# Mutating an antibody Fv against a DUF4248 domain-containing protein

The target was a bacterial DUF4248 domain-containing protein: MEMRTYTKSELARLYFPMLDADLAMRKLRRWIKQNPALDEALSLCHVSKNADFYSRKQVSLIVEYFDEP

Starting Fv, with heavy and light chains each numbered sequentially: VH: EVQLQESGAELMKPGASVKISCKATGYTPKVYIDEWIKQRPGHSLEWIGEILVIFNVRYYNEKVKGKVTFTADASSNTAYMQLSSLTSEDSAVYYCARRTLDDNYWGQGTTLTVSS VL: DIELTQSPATLSVTPGDSVSLSCRASQSIDDSLHWYQQKSHESPRLLIKYADELESGIPSRFSGSGSGTDFTLSINSVETEDFGVYFCQQRYDWPDTFGGGTKLDIK

Modelled complex:
């Protein structure tokens, strides 16, 4: 996959292509919350509190932890 | 509270290598980023790169690729930056910094002088 | 690389004046803009993180604003201890970059 900024919906659907956008996003959020070290690392890279996207730094960390979708 | 102590000033010849240390004391959360910043006299700050230690992931500025290597010793809570093939352009103050979710700490700086 | 342009390069003021320092990014960096103060022969000190969050221990006369590409550091009623160089930094994308700095001088 290309390492770039993704909307949260866009990235979640790459990991869970069988789910609709809302369910995919909830599942990816749950995976992250179940891994506190990753959750904290993504917070160190936070851009805005309620952003609807992951930055390229955040995407890189997610892919490092969960592998490519 | 964390304190970062860097190794002492270095006077080096062109072509040599040097290893600058950054020892942290005090409590640090499990997740943090160590970063290195260069400042030549009268110039701005230049980000050299960073390491996210818990995942062993290193990011280097493209400008220093092949010149700089980050290592760490977890048992002594010490980060290292090695610079190789030194030139006069490497003469600068080098800072280490540690960033956690809540806090940002800086070392006192290590002055490197590379003289012909 | 994301370029940060700081202006003015030098600002001469009398203690008690209020000042604003500008940092402009070459592309949107959201709120990932941080401000540092550096006095002669010292390490940089973080003042403001994420555009507008005051770092613990920093006097409330310092404040930050902006998002996207245009950012401002404000100092209300400059004190003699505030003279030095101010740098902005983005951490939005690699490589992290710094502005060229604004020197705050006594008039």
């Amino acid at each position: 996959m290309e390492m770039r900024t993704y909307t949260k919906s866009e990235l979640a659907r790459l990991y869970f292509p069988m789910l609709d956008a809302d369910l995919a996003m909830r599942k990816l959020r749950r995976w992250i919350k179940q891994n506190p070290a990753l959750d904290e690392a993504l917070s160190l890279c936070h851009v805005s509190k309620n952003a609807d996207f992951y930055s390229r730094k955040q995407v890189s960390l997610i892919v490092e932890y969960f592998d490519e979708p | 509270e964390v304190q970062l102590q860097e190794s002492g000033a270095e006077l080096m010849k062109p072509g040599a290598s040097v290893k600058i240390s950054c020892k942290a004391t005090g409590y640090t959360p499990k997740v943090y980023i160590d970063e290195w910043i260069k400042q030549r006299p009268g110039h701005s700050l230049e980000w050299i790169g960073e390491i996210l230690v818990i995942f062993n992931v290193r990011y280097y500025n493209e400008k220093v690729k092949g010149k700089v290597t980050f290592t760490a010793d977890a048992s002594s809570n010490t980060a290292y930056m090695q610079l190789s093939s030194l030139t006069s352009e490497d003469s600068a103050v080098y800072y280490c910094a540690r960033r956690t979710l809540d806090d940002n700490y800086w070392g006192q700086g290590t002055t490197l002088t590379v003289s012909s | 690389d994301i370029e940060l342009t700081q202006s003015p390069a030098t600002l001469s003021v009398t203690p008690g004046d209020s000042v604003s320092l500008s940092c402009r990014a070459s592309q949107s960096i959201d709120d990932s803009l941080h401000w540092y103060q550096q006095k002669s022969h010292e390490s940089p000190r973080l003042l403001i993180k994420y555009a507008d969050e005051l770092e613990s221990g920093i006097p409330s006369r310092f404040s930050g604003s902006g998002s996207g590409t245009d950012f401002t550091l404000s100092i209300n009623s400059v004190e003699t201890e505030d003279f030095g160089v101010y740098f902005c930094q983005q951490r939005y994308d690699w490589p992290d970059t710094f502005g060229g700095g604004t020197k705050l001088d006594i008039k």

None of these antibodies was made or assayed; all structures and binding effects are computed predictions.

## Light Trp94Gln

Light Trp94Gln, in CDR-L3, left predicted binding essentially unchanged, so the starting design remained the reference, the best design so far. Tryptophan had rested against target Lys57 and Ser60, whereas glutamine kept only Lys57. Heavy Glu50 gained a salt bridge to that lysine and light Asp30 lost its hydrogen bonding to target Ser48, changes that may have balanced out.

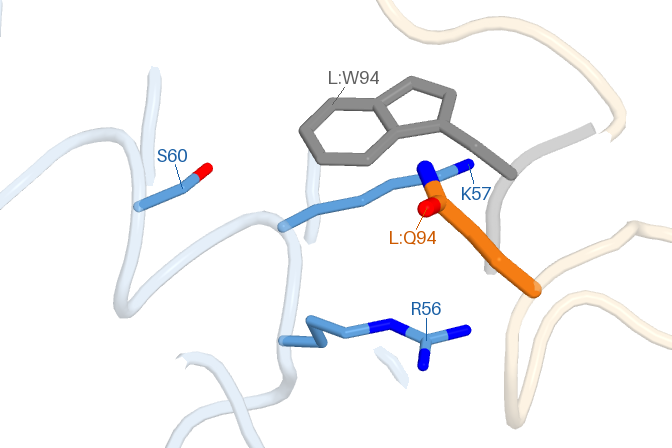
Light Trp94Gln beside target Arg56, Lys57 and Ser60, with the old side chain gray, the new one orange and target residues blue. Dashes in these pictures mark polar contacts in a single prediction; some don't hold up in repeat predictions, and the text doesn't count them.

## Heavy Val31Asn

The candidate carrying heavy Val31Asn, in CDR-H1, ranked level with the reference and was not kept. Valine had lain against Ala37, Glu40 and Ala41 of a target helix. Asparagine hydrogen-bonded to the Ala37 backbone and touched Glu40 and Leu44, apparently an even trade of nonpolar for polar contact.

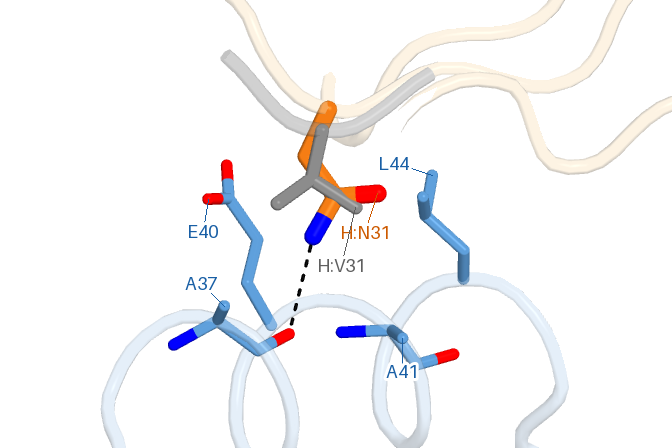
Heavy Val31Asn with target Ala37, Glu40, Ala41 and Leu44.

## Heavy Val31Leu, light Asp31Ser and light Arg91Met

Combining heavy Val31Leu with light Asp31Ser and Arg91Met produced a large predicted loss. In the reference, light Asp31 (CDR-L1) had touched target Ser48, and the backbone of light Arg91 (CDR-L3) had hydrogen-bonded to target Lys57. The candidate could not be placed reliably on the target, leaving the cause unresolved.

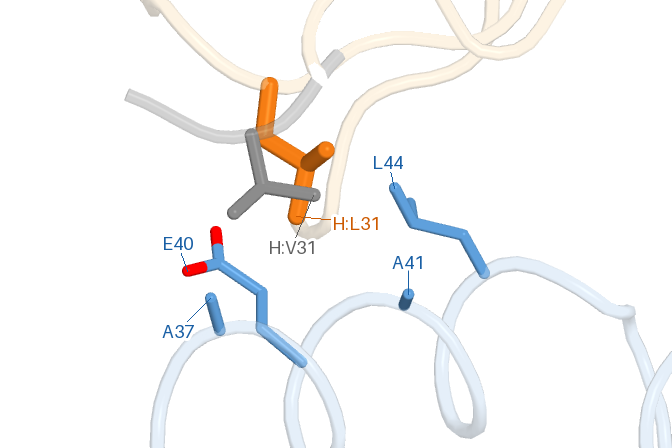
Heavy Val31Leu with target Ala37, Glu40, Ala41 and Leu44.

## Heavy Val31Leu, light Asp31Phe and light Arg91Tyr

With heavy Val31Leu joined by light Asp31Phe and Arg91Tyr, the candidate ranked far lower, again without a dependable pose. Leucine might have crowded the target helix at Ala37 and Ala41, but both leucine candidates also removed the same light-chain charges, so neither explanation was isolated.

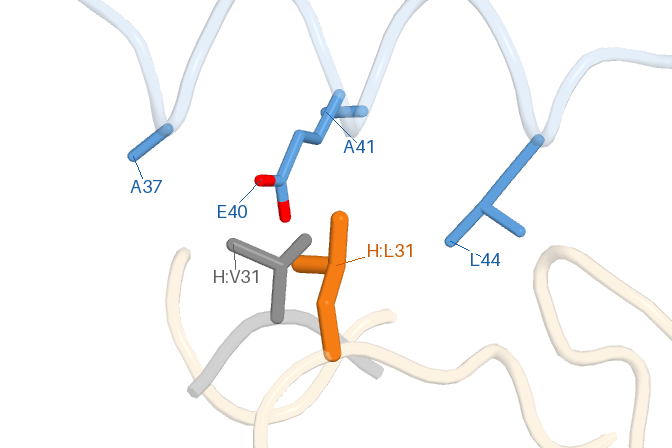
Heavy Val31Leu near target Ala37, Glu40, Ala41 and Leu44.

## Light Tyr50Arg

Light Tyr50Arg, in CDR-L2, had no appreciable predicted effect and was set aside. Arginine lay against target His46 as tyrosine had, suggesting that its long side chain could stand in for the ring.

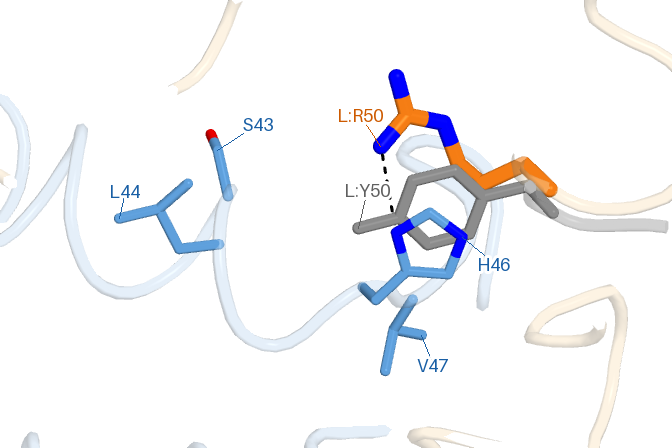
Light Tyr50Arg with target Ser43, Leu44, His46 and Val47.

## Heavy Tyr32Met

Predicted binding was sharply reduced by heavy Tyr32Met, in CDR-H1. Tyrosine had only grazed target Leu44, and the methionine candidate had no trustworthy pose. So slight a contact does not explain the loss; the ring may instead have supported the shape of its own loop.

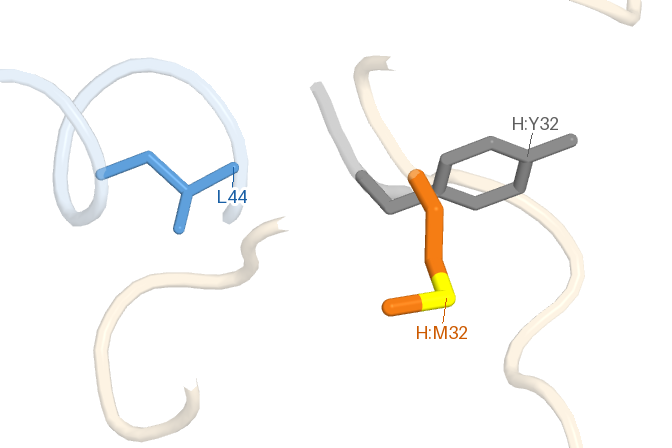
Heavy Tyr32Met overlaid on the reference pose, beside target Leu44.

## Heavy Val31Ala and light Tyr92Asp

Heavy Val31Ala together with light Tyr92Asp ranked far worse. Alanine shortened the side chain facing the target's Ala37 helix, while aspartate put a charge where tyrosine, in CDR-L3, had covered target Val47 and Phe53. Either could have been costly, but the binding geometry was too uncertain to say.

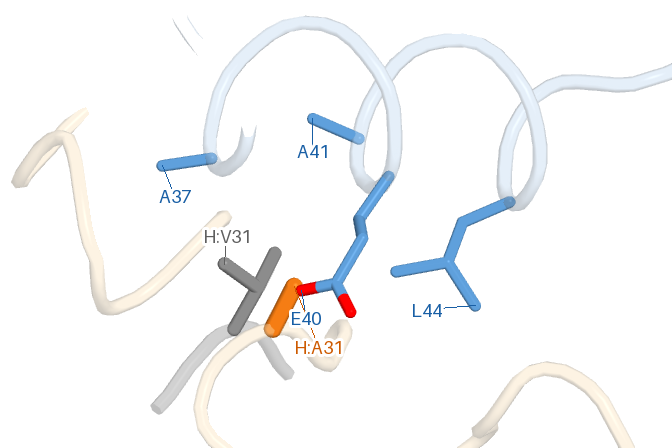
Heavy Val31Ala with target Ala37, Glu40, Ala41 and Leu44.

## Heavy Thr100Ser and light Tyr92Asn

The predicted effect of heavy Thr100Ser with light Tyr92Asn was positive, and this candidate became the reference. In CDR-H3, serine brushed target Leu44 just as threonine had. Asparagine gave up the tyrosine's packing and only skimmed target Phe53 and Ser55, so neither site explained the gain.

Elsewhere, heavy Trp47 and Glu50 engaged target Lys57, the latter through a salt bridge, while the light Arg91 backbone released it. This rearrangement may have helped, although the same salt bridge had appeared earlier without benefit.

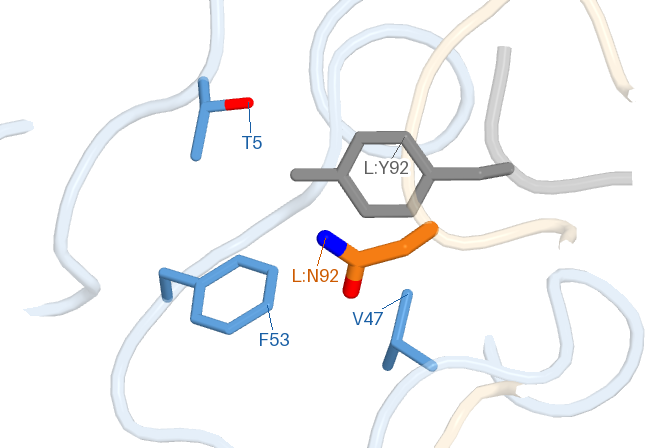
Light Tyr92Asn with target Thr5, Val47 and Phe53.

## Heavy Phe55Asp

A large predicted loss followed heavy Phe55Asp, in CDR-H2. Phenylalanine had nestled among target Ala37, Leu38, Ala41, Leu61 and Tyr65, and with aspartate no reliable complex emerged. A small, charged side chain probably could neither fill this hydrophobic patch nor repay the cost of shedding water there.

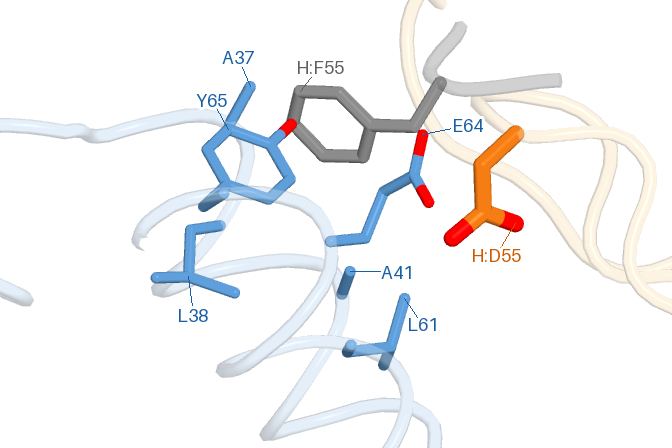
Heavy Phe55Asp with target Ala37, Leu38, Ala41, Leu61, Glu64 and Tyr65.

## Heavy Val57Ala

Heavy Val57Ala, also in CDR-H2, ranked lower. Valine had leaned on target Glu64, whereas alanine made only marginal contact with Leu61, and the light Trp94 backbone lost its hydrogen bond to target Arg56. The branched side chain probably supplied useful packing at the edge of the hydrophobic patch.

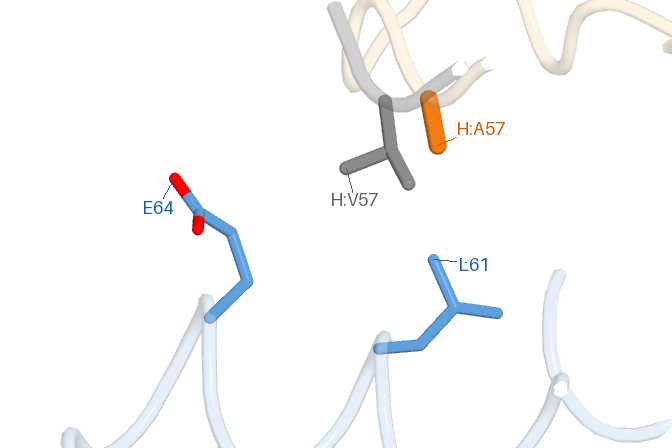
Heavy Val57Ala with target Leu61 and Glu64.

## Heavy Tyr59Arg, light Tyr50Phe and light Asp96Glu

The combination of heavy Tyr59Arg, light Tyr50Phe and light Asp96Glu had a strongly negative predicted effect and yielded no credible pose. Heavy Tyr59 (CDR-H2) had packed against target Lys57 and hydrogen-bonded to its backbone, light Asp96 (CDR-L3) had paired with its charge, and light Tyr50 had touched target His46 and Lys49. Arginine may have repelled Lys57, though the mutations were not separated.

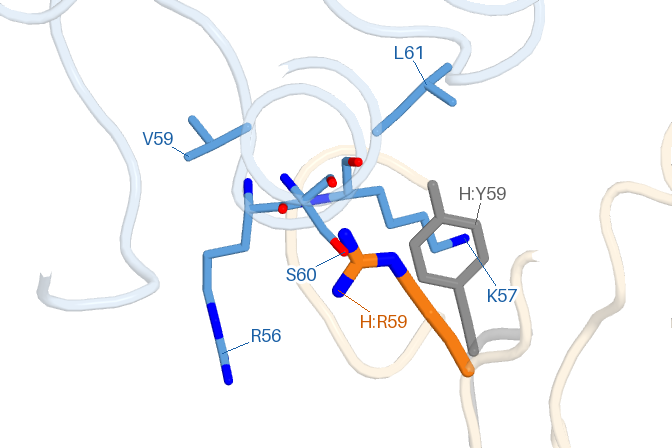
Heavy Tyr59Arg overlaid on the reference pose, near target Arg56, Lys57, Ser60 and Leu61.

## Light Asn92Phe

Light Asn92Phe improved predicted binding and was carried forward into the new reference. Where asparagine had made only glancing contact, phenylalanine packed against target Val47, Phe53 and Ser55. Covering this largely nonpolar loop surface plausibly outweighed the loss of the heavy Trp47 and Glu50 contacts with target Lys57.

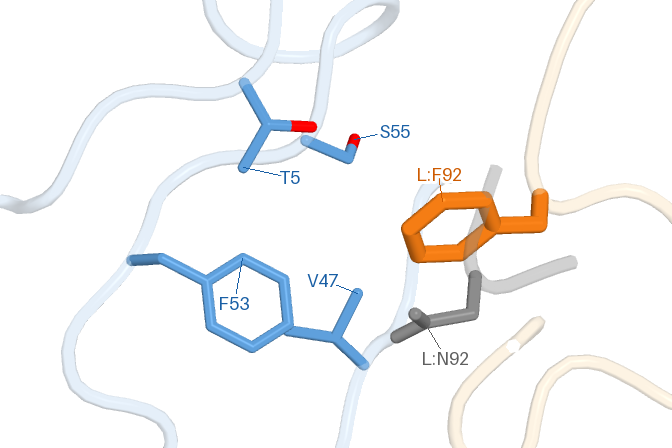
Light Asn92Phe with target Thr5, Val47, Phe53 and Ser55.

## Heavy Lys30Val, heavy Tyr59Trp and light Asp31Glu

Heavy Lys30Val and Tyr59Trp with light Asp31Glu gave a predicted gain, and all three entered the reference. Heavy position 30, in CDR-H1, made no lasting target contact before or after. Tyrosine at heavy 59 had by now only brushed target Leu61, whereas the larger tryptophan packed against Lys57 and hydrogen-bonded to Ser60.

The longer light Glu31 added a hydrogen bond to target Ser48 as light Asp30 lost its own. Heavy Trp47 and Glu50 also returned to target Lys57. Closer enclosure of that lysine may have helped, but the gain belonged to the set.

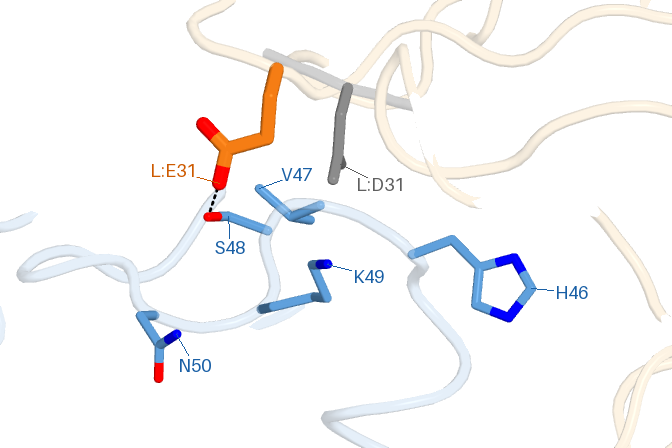
Light Asp31Glu with target His46, Val47, Ser48, Lys49 and Asn50.

## Heavy Tyr32Phe, heavy Ile33Leu and light Asp93Thr

The candidate with heavy Tyr32Phe, heavy Ile33Leu and light Asp93Thr ranked worse. Both CDR-H1 replacements met target Leu44 much as before, position 32 lightly and position 33 more fully. In CDR-L3, threonine lost the aspartate's salt bridge to target Arg56, and light Trp94 lost its backbone hydrogen bond to the same residue. These losses were a plausible cause, although heavy Glu62 picked up a salt bridge to that arginine.

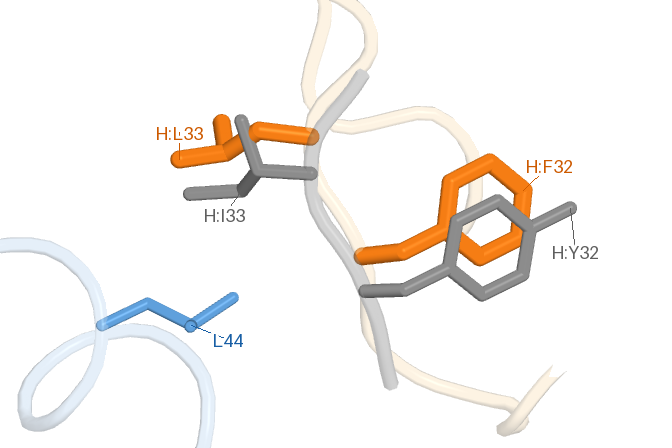
Heavy Ile33Leu and Tyr32Phe beside target Leu44.

## Heavy Trp59Tyr, heavy Asn104His and light Asp96Glu

Predicted binding was greatly reduced by heavy Trp59Tyr and Asn104His with light Asp96Glu. Tyrosine surrendered the tryptophan's contacts with target Lys57 and Ser60, and heavy Trp47 and Glu50 also disengaged from Lys57. Light Glu96 preserved the salt bridge to that lysine, while heavy 104, in CDR-H3, had no persistent target contact in either form. Looser packing around Lys57 may have contributed, but Asp96Glu was also suspect, since both candidates containing it ranked far lower.

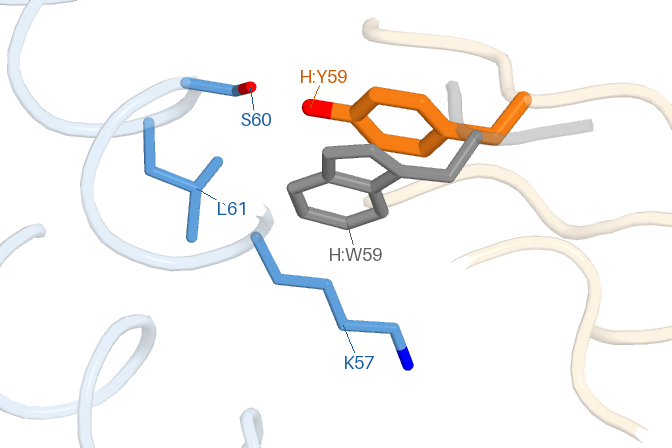
Heavy Trp59Tyr with target Lys57, Ser60 and Leu61.

## Heavy Arg99Gly

Heavy Arg99Gly, in CDR-H3, had a negative predicted effect. Arginine had hydrogen-bonded to the backbone of target Leu44 and packed against His46, while sitting near the like-charged Lys57. Glycine scarcely reached Leu44, suggesting that the lost contacts were worth more than any relief from repulsion.

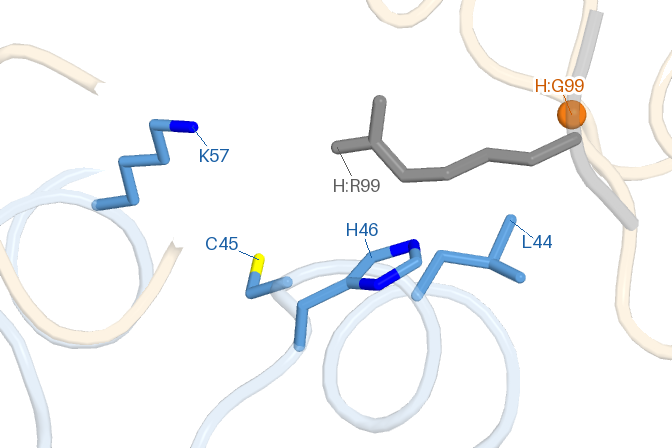
Heavy Arg99Gly with target Leu44, Cys45, His46 and Lys57.

## Light Ser32Ala

Light Ser32Ala, in CDR-L1, ranked about the same and was not adopted. Serine had hydrogen-bonded to the backbone of target His46 and Val47, whereas alanine only skirted that loop. New hydrogen bonds from light Asp30 to target Ser48 and from light Glu31 to the target Lys49 backbone may have compensated. The light Asp93 salt bridge to target Arg56 also disappeared, so losing it was not always costly.

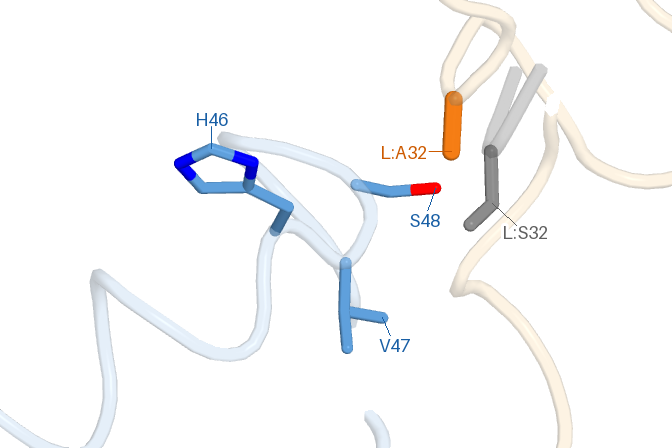
Light Ser32Ala with target His46, Val47 and Ser48.

## Heavy Arg99Ala

Heavy Arg99Ala resulted in a predicted loss. Like glycine, alanine kept only a faint contact with target Leu44, and light Tyr50 also slipped off target Val47. Since both small residues ranked lower, the missing arginine side chain was a likelier cause than glycine's flexibility.

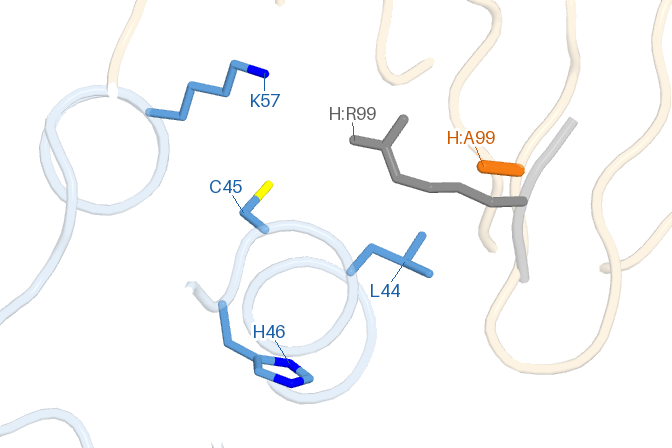
Heavy Arg99Ala with target Leu44, Cys45, His46 and Lys57.

## The final design

The best design carried heavy Lys30Val, Tyr59Trp and Thr100Ser with light Asp31Glu and Tyr92Phe, the last reached by way of asparagine. It ranked far higher than the starting Fv, and its interface was modelled with confidence.

Final sequence: VH: EVQLQESGAELMKPGASVKISCKATGYTPVVYIDEWIKQRPGHSLEWIGEILVIFNVRWYNEKVKGKVTFTADASSNTAYMQLSSLTSEDSAVYYCARRSLDDNYWGQGTTLTVSS VL: DIELTQSPATLSVTPGDSVSLSCRASQSIDESLHWYQQKSHESPRLLIKYADELESGIPSRFSGSGSGTDFTLSINSVETEDFGVYFCQQRFDWPDTFGGGTKLDIK

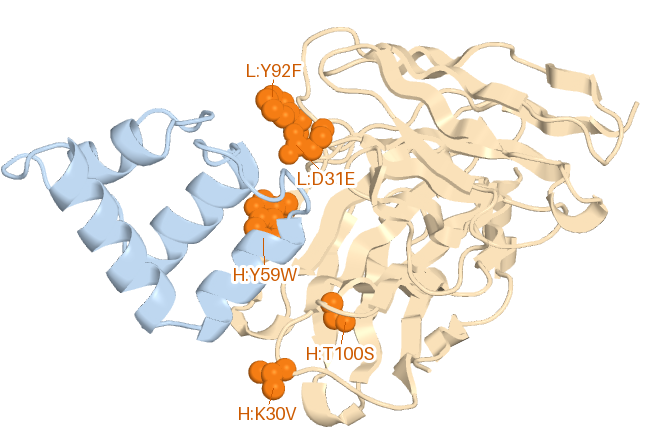
The final complex, with the target pale blue, the binder pale orange and side chains differing from the start as orange spheres.

## What the target wants from a binder

On the target's helices, the predictions favored nonpolar packing: phenylalanine at heavy 55 against Ala37, Leu38 and Tyr65, with valine preferred to alanine at heavy 57. Heavy Val31, Ile33 and Leu52 extended this contact over target Ala41, Leu44 and Leu61. Target Lys57 was enclosed by aromatic and acidic side chains, namely heavy Trp47, Trp59 and Glu50 and light Asp96, while light Asp93 paired with target Arg56.

Along the target loop, the predictions favored a long arginine at heavy 99, reaching His46 and the Leu44 backbone, and phenylalanine over asparagine at light 92, facing Phe53. Light Glu31 and Ser32 supplied hydrogen bonds to this loop, although the serine was replaceable. Light 50, light 94 and heavy 31 each also tolerated the one substitution tested alone.

The clearest changes to avoid were aspartate at heavy 55, methionine in place of heavy Tyr32, and small residues at heavy 57 or 99. Heavy Val31Leu, light Asp96Glu and replacements of light Arg91 also warrant caution, though their large predicted losses were seen only in combination with other mutations.